User: The target is acyl carrier protein from the Bacteroidota/Chlorobiota group.

Target sequence: MDVEVKFKQIIQDKLGVEESQITPEASFRNDLQADSLDLMELFMAFETEFNISAPEDQVEKLDTVGAALAFIKEETSKK

Starting antibody, with heavy (HC) and light (LC) chains each numbered sequentially: VH: QVQLQQPGAELVKPGASVKLSCKASGYDITSYTMNWVKQRPGQGLEWIGNIFAGRNRINYNEKFKRKATLTVDTSSSTAYMQLSSLTSDDSAVYYCVRDDLFIKGEFYWGQGTLVTVSA VL: DIVMTQAAPSVSVTPGESVSISCRSSKSVLFGKSVHLLYWFLQRPGQSPQLLIYRASRRQSGVPDRFSGSGSGTAFTLRISRVEAEDVGVYYCLQLNEYPFTFGAGTKLELK

The predicted pose of the binder on its target:
Amino acid sequence: MDVEVKFKQIIQDKLGVEESQITPEASFRNDLQADSLDLMELFMAFETEFNISAPEDQVEKLDTVGAALAFIKEETSKK
Amino acid sequence: QVQLQQPGAELVKPGASVKLSCKASGYDITSYTMNWVKQRPGQGLEWIGNIFAGRNRINYNEKFKRKATLTVDTSSSTAYMQLSSLTSDDSAVYYCVRDDLFIKGEFYWGQGTLVTVSA
Amino acid sequence: DIVMTQAAPSVSVTPGESVSISCRSSKSVLFGKSVHLLYWFLQRPGQSPQLLIYRASRRQSGVPDRFSGSGSGTAFTLRISRVEAEDVGVYYCLQLNEYPFTFGAGTKLELK
Repeated sequence: MDVEVKFKQIIQDKLGVEESQITPEASFRNDLQADSLDLMELFMAFETEFNISAPEDQVEKLDTVGAALAFIKEETSKK
Repeated sequence: QVQLQQPGAELVKPGASVKLSCKASGYDITSYTMNWVKQRPGQGLEWIGNIFAGRNRINYNEKFKRKATLTVDTSSSTAYMQLSSLTSDDSAVYYCVRDDLFIKGEFYWGQGTLVTVSA
Repeated sequence: DIVMTQAAPSVSVTPGESVSISCRSSKSVLFGKSVHLLYWFLQRPGQSPQLLIYRASRRQSGVPDRFSGSGSGTAFTLRISRVEAEDVGVYYCLQLNEYPFTFGAGTKLELK
């Protein structure tokens, strides 16, 4: 399954949003209305699904869907 | 600059209700969860519940489910907690607290409202 | 409910010396692989609580480096070195790993 497809499925599952809302520019907090605990759960799911490490100091600047996807793609390509 | 403004004190009678306010400024109240915390004089802290106005999500500590009602007025950027059927056990300082647990442990505390329940 | 236990209700320390305050949880506060949702607050007399340590070991901006947090799973420690008069107050641990959020009962720091 394509990385982007799995990524969007996780966002839909955890946040209960429609796929049309999941655009690269969408803010998790403002557009997808995720609170802090939602974001913690979301990134834990990304770590599990993609077998990556997402330390807090690296994820603190991932405000948008596009930034988060770029981070995941970079981390999965390191090997 | 994030600030949470609470009135300093409320004097109320047993059996009545009181609605405590927490005016938020410096951020969008719909983007962060607001928590409420009780502290009786000389005693520890108890979490009452929280409200996320962005999705209208409310969580209560079971201990307070019959006592407290949490709301947010987004047009005035004000969170409210109503306490019902007041008794002397409700005499305490009540804090509103905004947190950001995801990025950094940012916590913003109101100054607290001292509620005194007295005949 | 996760019960947070601070075994010592108070500690006394000579100014300039070090002290440790312990906190244990009845259940793990580990969130995901590596994040402990365990927080330390200081409440000075007449003030709102102030965050000292977030996620068990991270010092909040503006908090002196003589404060440090450690621990994992269910056992956590706040260490204060070179204790000063401004450190007097009540120290609380808080877990945010599951609802309801729960505090420890507090440990009062006093100077000898």

Model: Each effect described here rests on how a model rates the predicted interface, so structures and outcomes are computed rather than measured.

User: What does HC F52->S / LC R58->K do?

Model: Predicted affinity falls. HC F52 lies against target Q33, A34 and D35, and serine trades that packing for a hydrogen bond to D35. The lysine still touches target E56 but lacks the arginine's salt bridge. HC R55 also loses backbone hydrogen bonds to the target, though it gains a salt bridge to target D38. Either mutation could be responsible.

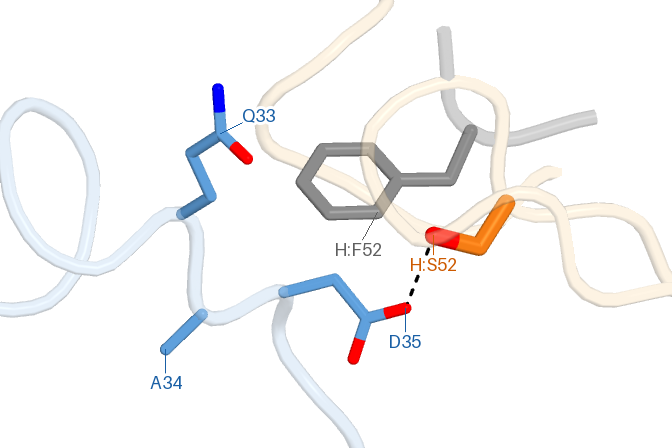
HC F52->S beside target Q33, A34 and D35, with the old side chain gray, the new one orange and target residues blue. Here and below, any dashes link polar atoms that lie close in one sampled model; the text goes by what most predictions agree on, which may be fewer bonds.

User: And HC I103->W / LC Y54->G?

Model: Predicted affinity is essentially unchanged. In CDR-H3, tryptophan keeps the isoleucine's contact with target E60 and also reaches L39 and L62. Glycine gives up the framework tyrosine's packing on target E56. A gain and a loss may cancel, or neither may matter much.

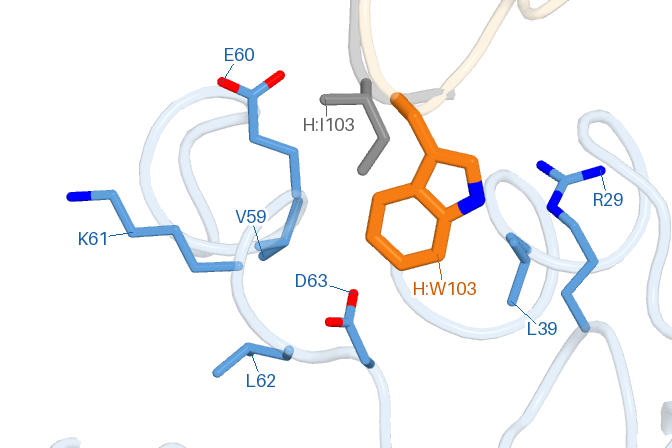
HC I103->W with nearby target residues, including L39, E60 and L62.

User: What about HC F52->L / HC F102->S?

Model: This pair is computed to be strongly unfavorable. The model cannot place the antibody with confidence, so the new contacts are unknown. In the baseline, HC F102 rests against target S36, L39, M40, F43 and V59, a largely hydrophobic patch that a small polar serine would struggle to cover. That is a plausible cause, but the HC F52 ring disappears too.

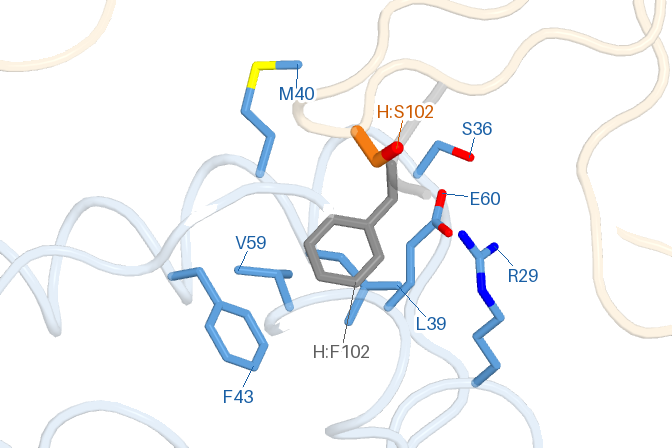
HC F102->S with nearby target residues, including S36, L39, M40, F43 and V59.

User: How does HC G54->A / LC F31->K fare?

Model: Predicted affinity rises, and this design becomes the baseline. In CDR-H2, alanine packs against target Q33, where glycine makes a backbone hydrogen bond. In CDR-L1, the phenylalanine's contacts with target L37, M40 and E41 give way to a salt bridge with E41 and packing on M44. Lysine plausibly suits this spot, offering a charged tip for the acid and a hydrocarbon stem for the methionine, but the alanine may share the credit.

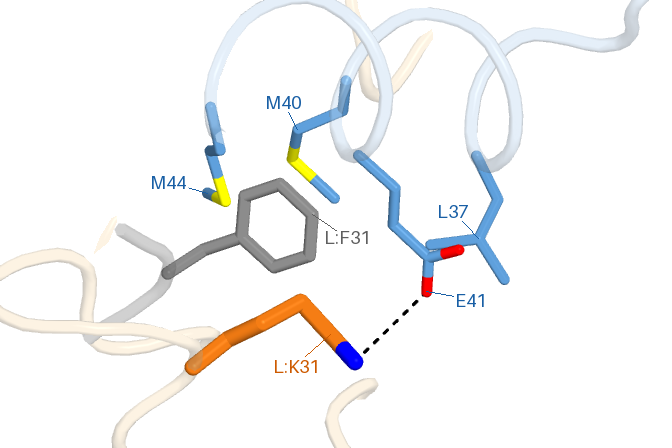
LC F31->K beside target L37, M40, E41 and M44.

User: What happens with HC F102->G / HC I103->P?

Model: Predicted affinity falls sharply. Glycine only grazes target S36, abandoning the phenylalanine's contacts with L39, M40, F43 and V59. Proline keeps the contact with target E60 and adds E56, though it may also constrain the loop. Both trials that remove the HC F102 ring show large losses, which suggests it is an anchor, although neither changes it alone.

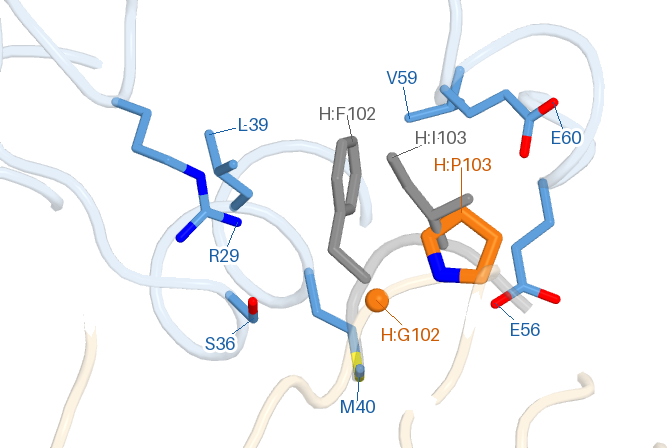
HC F102->G / HC I103->P with nearby target residues, including S36, L39, M40, E56, V59 and E60.

User: And HC Y32->H / HC D100->E?

Model: The pair is computed to be about neutral. Both positions face target R29. Histidine hydrogen-bonds to it where tyrosine packs, and glutamate preserves the aspartate's salt bridge. The aspartate's hydrogen bond to target S36 goes, while the HC L101 backbone makes one instead. Keeping an acid opposite R29 may matter more than its length.

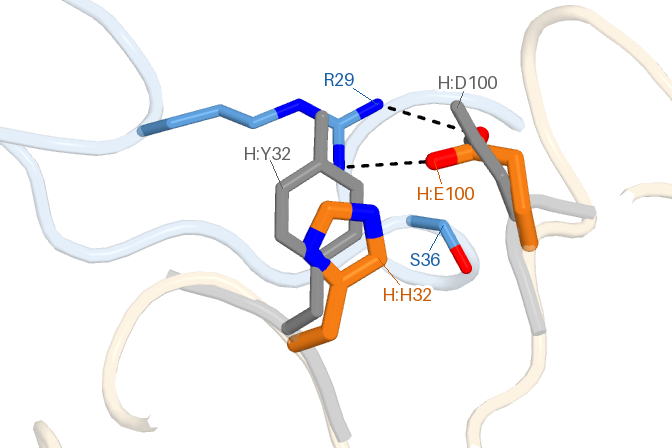
HC D100->E / HC Y32->H beside target R29 and S36.

User: What is the effect of HC T33->S / LC L37->E?

Model: It is computed to be unfavorable, and the contacts do not show why. Serine hydrogen-bonds to target D35 as threonine does, and glutamate touches target M40 as leucine does. One possibility is that a carboxylate sits poorly against methionine on an already acidic target. The loss of threonine's methyl group could also count.

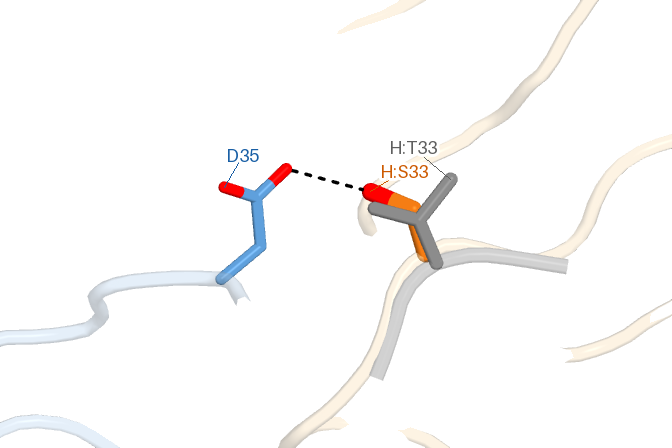
HC T33->S beside target D35.

User: What about LC L37->H / LC R55->Y?

Model: Predicted affinity falls steeply. Histidine keeps the leucine's contact with target M40, but is more polar. In CDR-L2, tyrosine can pack on target E56 but cannot replace the arginine's salt bridge, and the hydrogen bond from LC Y54 to that glutamate also disappears. Losing the charge pair is a likely contributor, though both trials that replace LC L37 do worse.

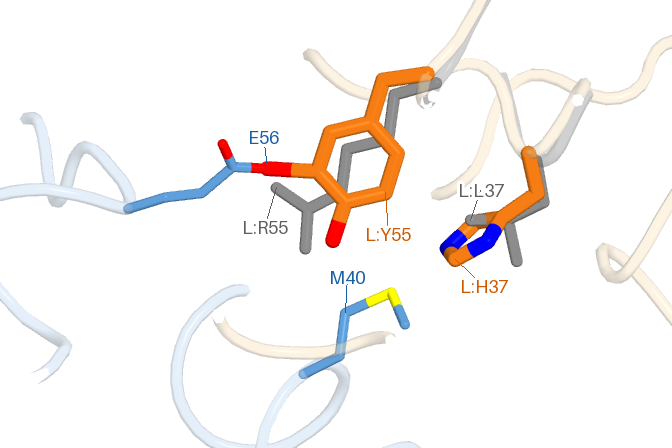
LC R55->Y / LC L37->H beside target M40 and E56.

User: How does HC L101->T / LC Y54->R do?

Model: Predicted affinity holds about level. Threonine touches target L37, whereas the leucine touches M40. Arginine makes a salt bridge with target E56 in place of the tyrosine's hydrogen bond and packing. With LC R55 already paired to that glutamate, another positive charge may add little.

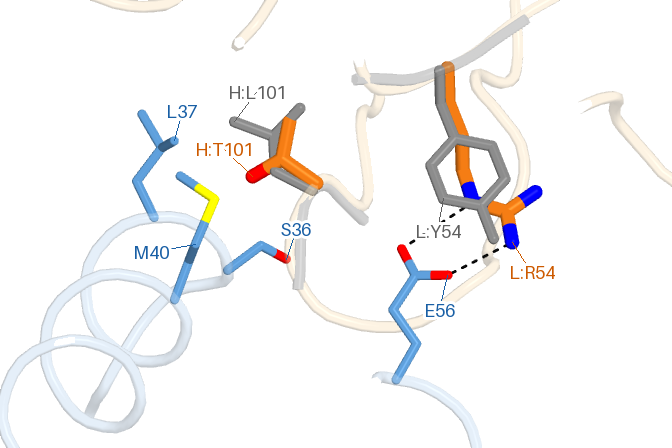
HC L101->T / LC Y54->R beside target S36, L37, M40 and E56.

User: And HC S31->L / HC L101->Y?

Model: This pair is computed to be favorable and is carried into the baseline. HC L31 keeps the backbone hydrogen bond to target R29 but loses the serine's packing there and its bond to N30. HC Y101 leaves target M40 to pack on S36 and hydrogen-bond to it through the backbone.

The pose also shifts. HC R55 gains a salt bridge to target D38 and packing on L15, and HC R57 reaches target L37, while LC K31 loses its bridge to target E41. The benefit may come from this overall reseating and cannot be assigned to either mutation.

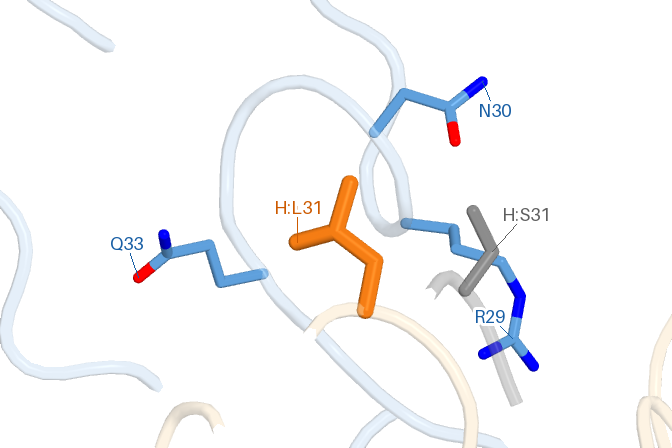
HC S31->L beside target R29, N30 and Q33.

User: What does HC N56->D / HC G105->R do?

Model: Predicted affinity falls. Neither original residue has a stable contact with the target, nor does the new aspartate, and the arginine only brushes target E60. The losses lie elsewhere: HC F102 gives up its backbone hydrogen bond to target S36, HC I103 leaves target E60, and HC R57 leaves target L37. Replacing glycine may reshape CDR-H3, and the added acid may be unwelcome near an acidic surface.

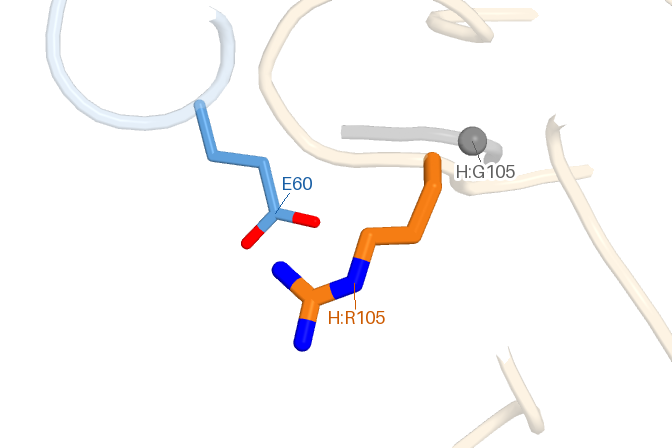
HC G105->R beside target E60.

User: And HC K104->P / HC G105->R?

Model: This combination is computed to be unfavorable. Neither lysine nor proline at HC 104 holds a contact with the target. The arginine now forms a salt bridge with target E60, yet the HC F102 backbone bond to target S36 and the HC R57 contact with target L37 vanish again. The repeated pattern suggests that glycine supports a useful loop shape, though it is never replaced alone.

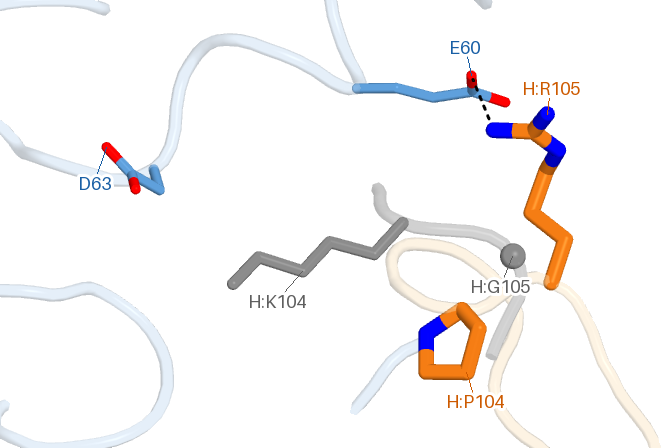
HC G105->R / HC K104->P beside target E60 and D63.

User: What about HC L31->T / LC Y54->S?

Model: There is no appreciable change in predicted affinity. Threonine retains the hydrogen bond to target R29, which uses the backbone and so needs no particular side chain. Serine loses the tyrosine's hydrogen bond and packing with target E60, while HC K104 gains a salt bridge to target D63. Glycine, arginine and serine at LC 54 all appear in neutral pairs, so this position seems tolerant.

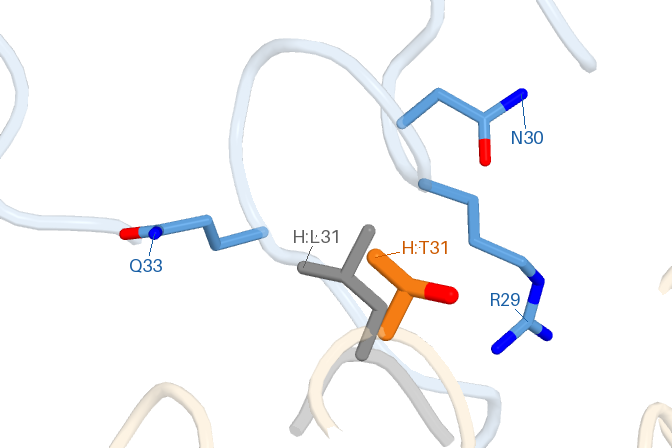
HC L31->T beside target R29, N30 and Q33.

User: How does HC Y101->S / LC G32->L fare?

Model: Predicted affinity falls. Serine has only a faint contact with target S36, losing the tyrosine's packing and backbone hydrogen bond. Leucine packs on target F43, M44 and E47, where glycine hardly reaches the surface. Meanwhile HC D100 loses packing on target R29, and HC I103 on target V59. The extra light-chain contact may not repay a looser CDR-H3, or the leucine may itself disturb the fit.

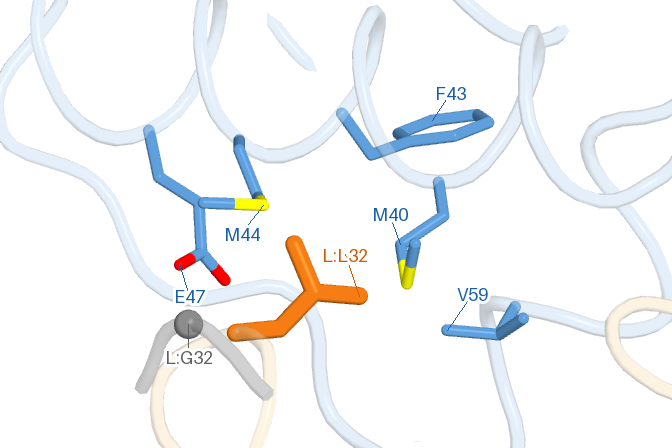
LC G32->L beside target M40, F43, M44, E47 and V59.

User: And HC L31->Y / HC T33->I?

Model: The pair is computed to be highly unfavorable. Tyrosine keeps the backbone hydrogen bond to target R29. Isoleucine still touches target D35, but puts hydrocarbon against the carboxylate where threonine offers a hydrogen bond. HC R55, HC R57 and HC D100 each lose a packing contact too. The missing hydroxyl is a likely cause, although the bulky tyrosine may contribute.

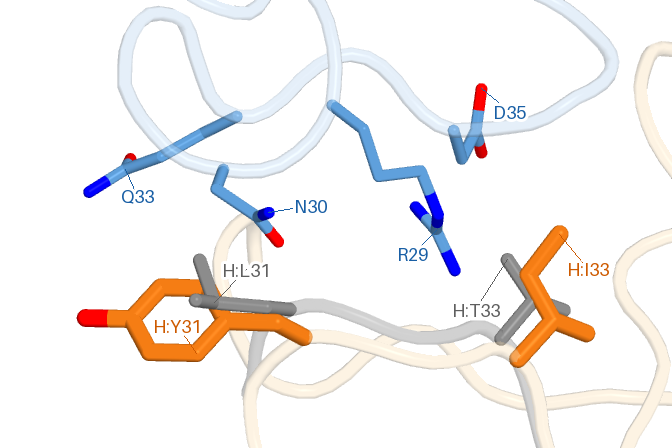
HC L31->Y / HC T33->I beside target R29, N30, Q33 and D35.

User: Which design is best overall?

Model: It is the baseline carrying HC S31->L / HC G54->A / HC L101->Y / LC F31->K. Its predicted affinity is far above that of the starting antibody, and the modelled interface is moderately confident.

Final sequence: VH: QVQLQQPGAELVKPGASVKLSCKASGYDITLYTMNWVKQRPGQGLEWIGNIFAARNRINYNEKFKRKATLTVDTSSSTAYMQLSSLTSDDSAVYYCVRDDYFIKGEFYWGQGTLVTVSA VL: DIVMTQAAPSVSVTPGESVSISCRSSKSVLKGKSVHLLYWFLQRPGQSPQLLIYRASRRQSGVPDRFSGSGSGTAFTLRISRVEAEDVGVYYCLQLNEYPFTFGAGTKLELK

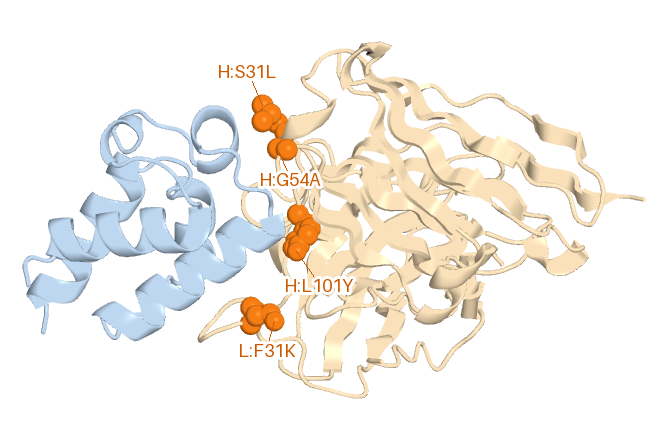
The whole final complex, with the target pale blue, the antibody pale orange and side chains that differ from the start as orange spheres.

User: What does this target want from a binder?

Model: The predictions favor a hydrophobic anchor surrounded by complementary charges, though paired mutations leave each residue's role an inference. The anchor is the HC F102 ring on target L39, M40, F43 and V59, supported by HC Y101 at target S36 and the nonpolar LC L37 on target M40.

Around target Q33, D35 and D38, they favor a ring at HC 52, a hydroxyl-bearing threonine at HC 33, and the unmutated arginines HC R55 and HC R57. An acid at HC 100 meets target R29, while LC R55 and LC R58 supply positive charge for target E56 and E60. Alanine at HC 54 and lysine at LC 31 are favored together, and LC 54 appears permissive.

The predictions argue against shrinking HC F102, making LC L37 polar, removing the charge of LC R55, or facing target D35 with a nonpolar residue at HC 33. They also discourage trading HC G105 for arginine, even when that adds a salt bridge.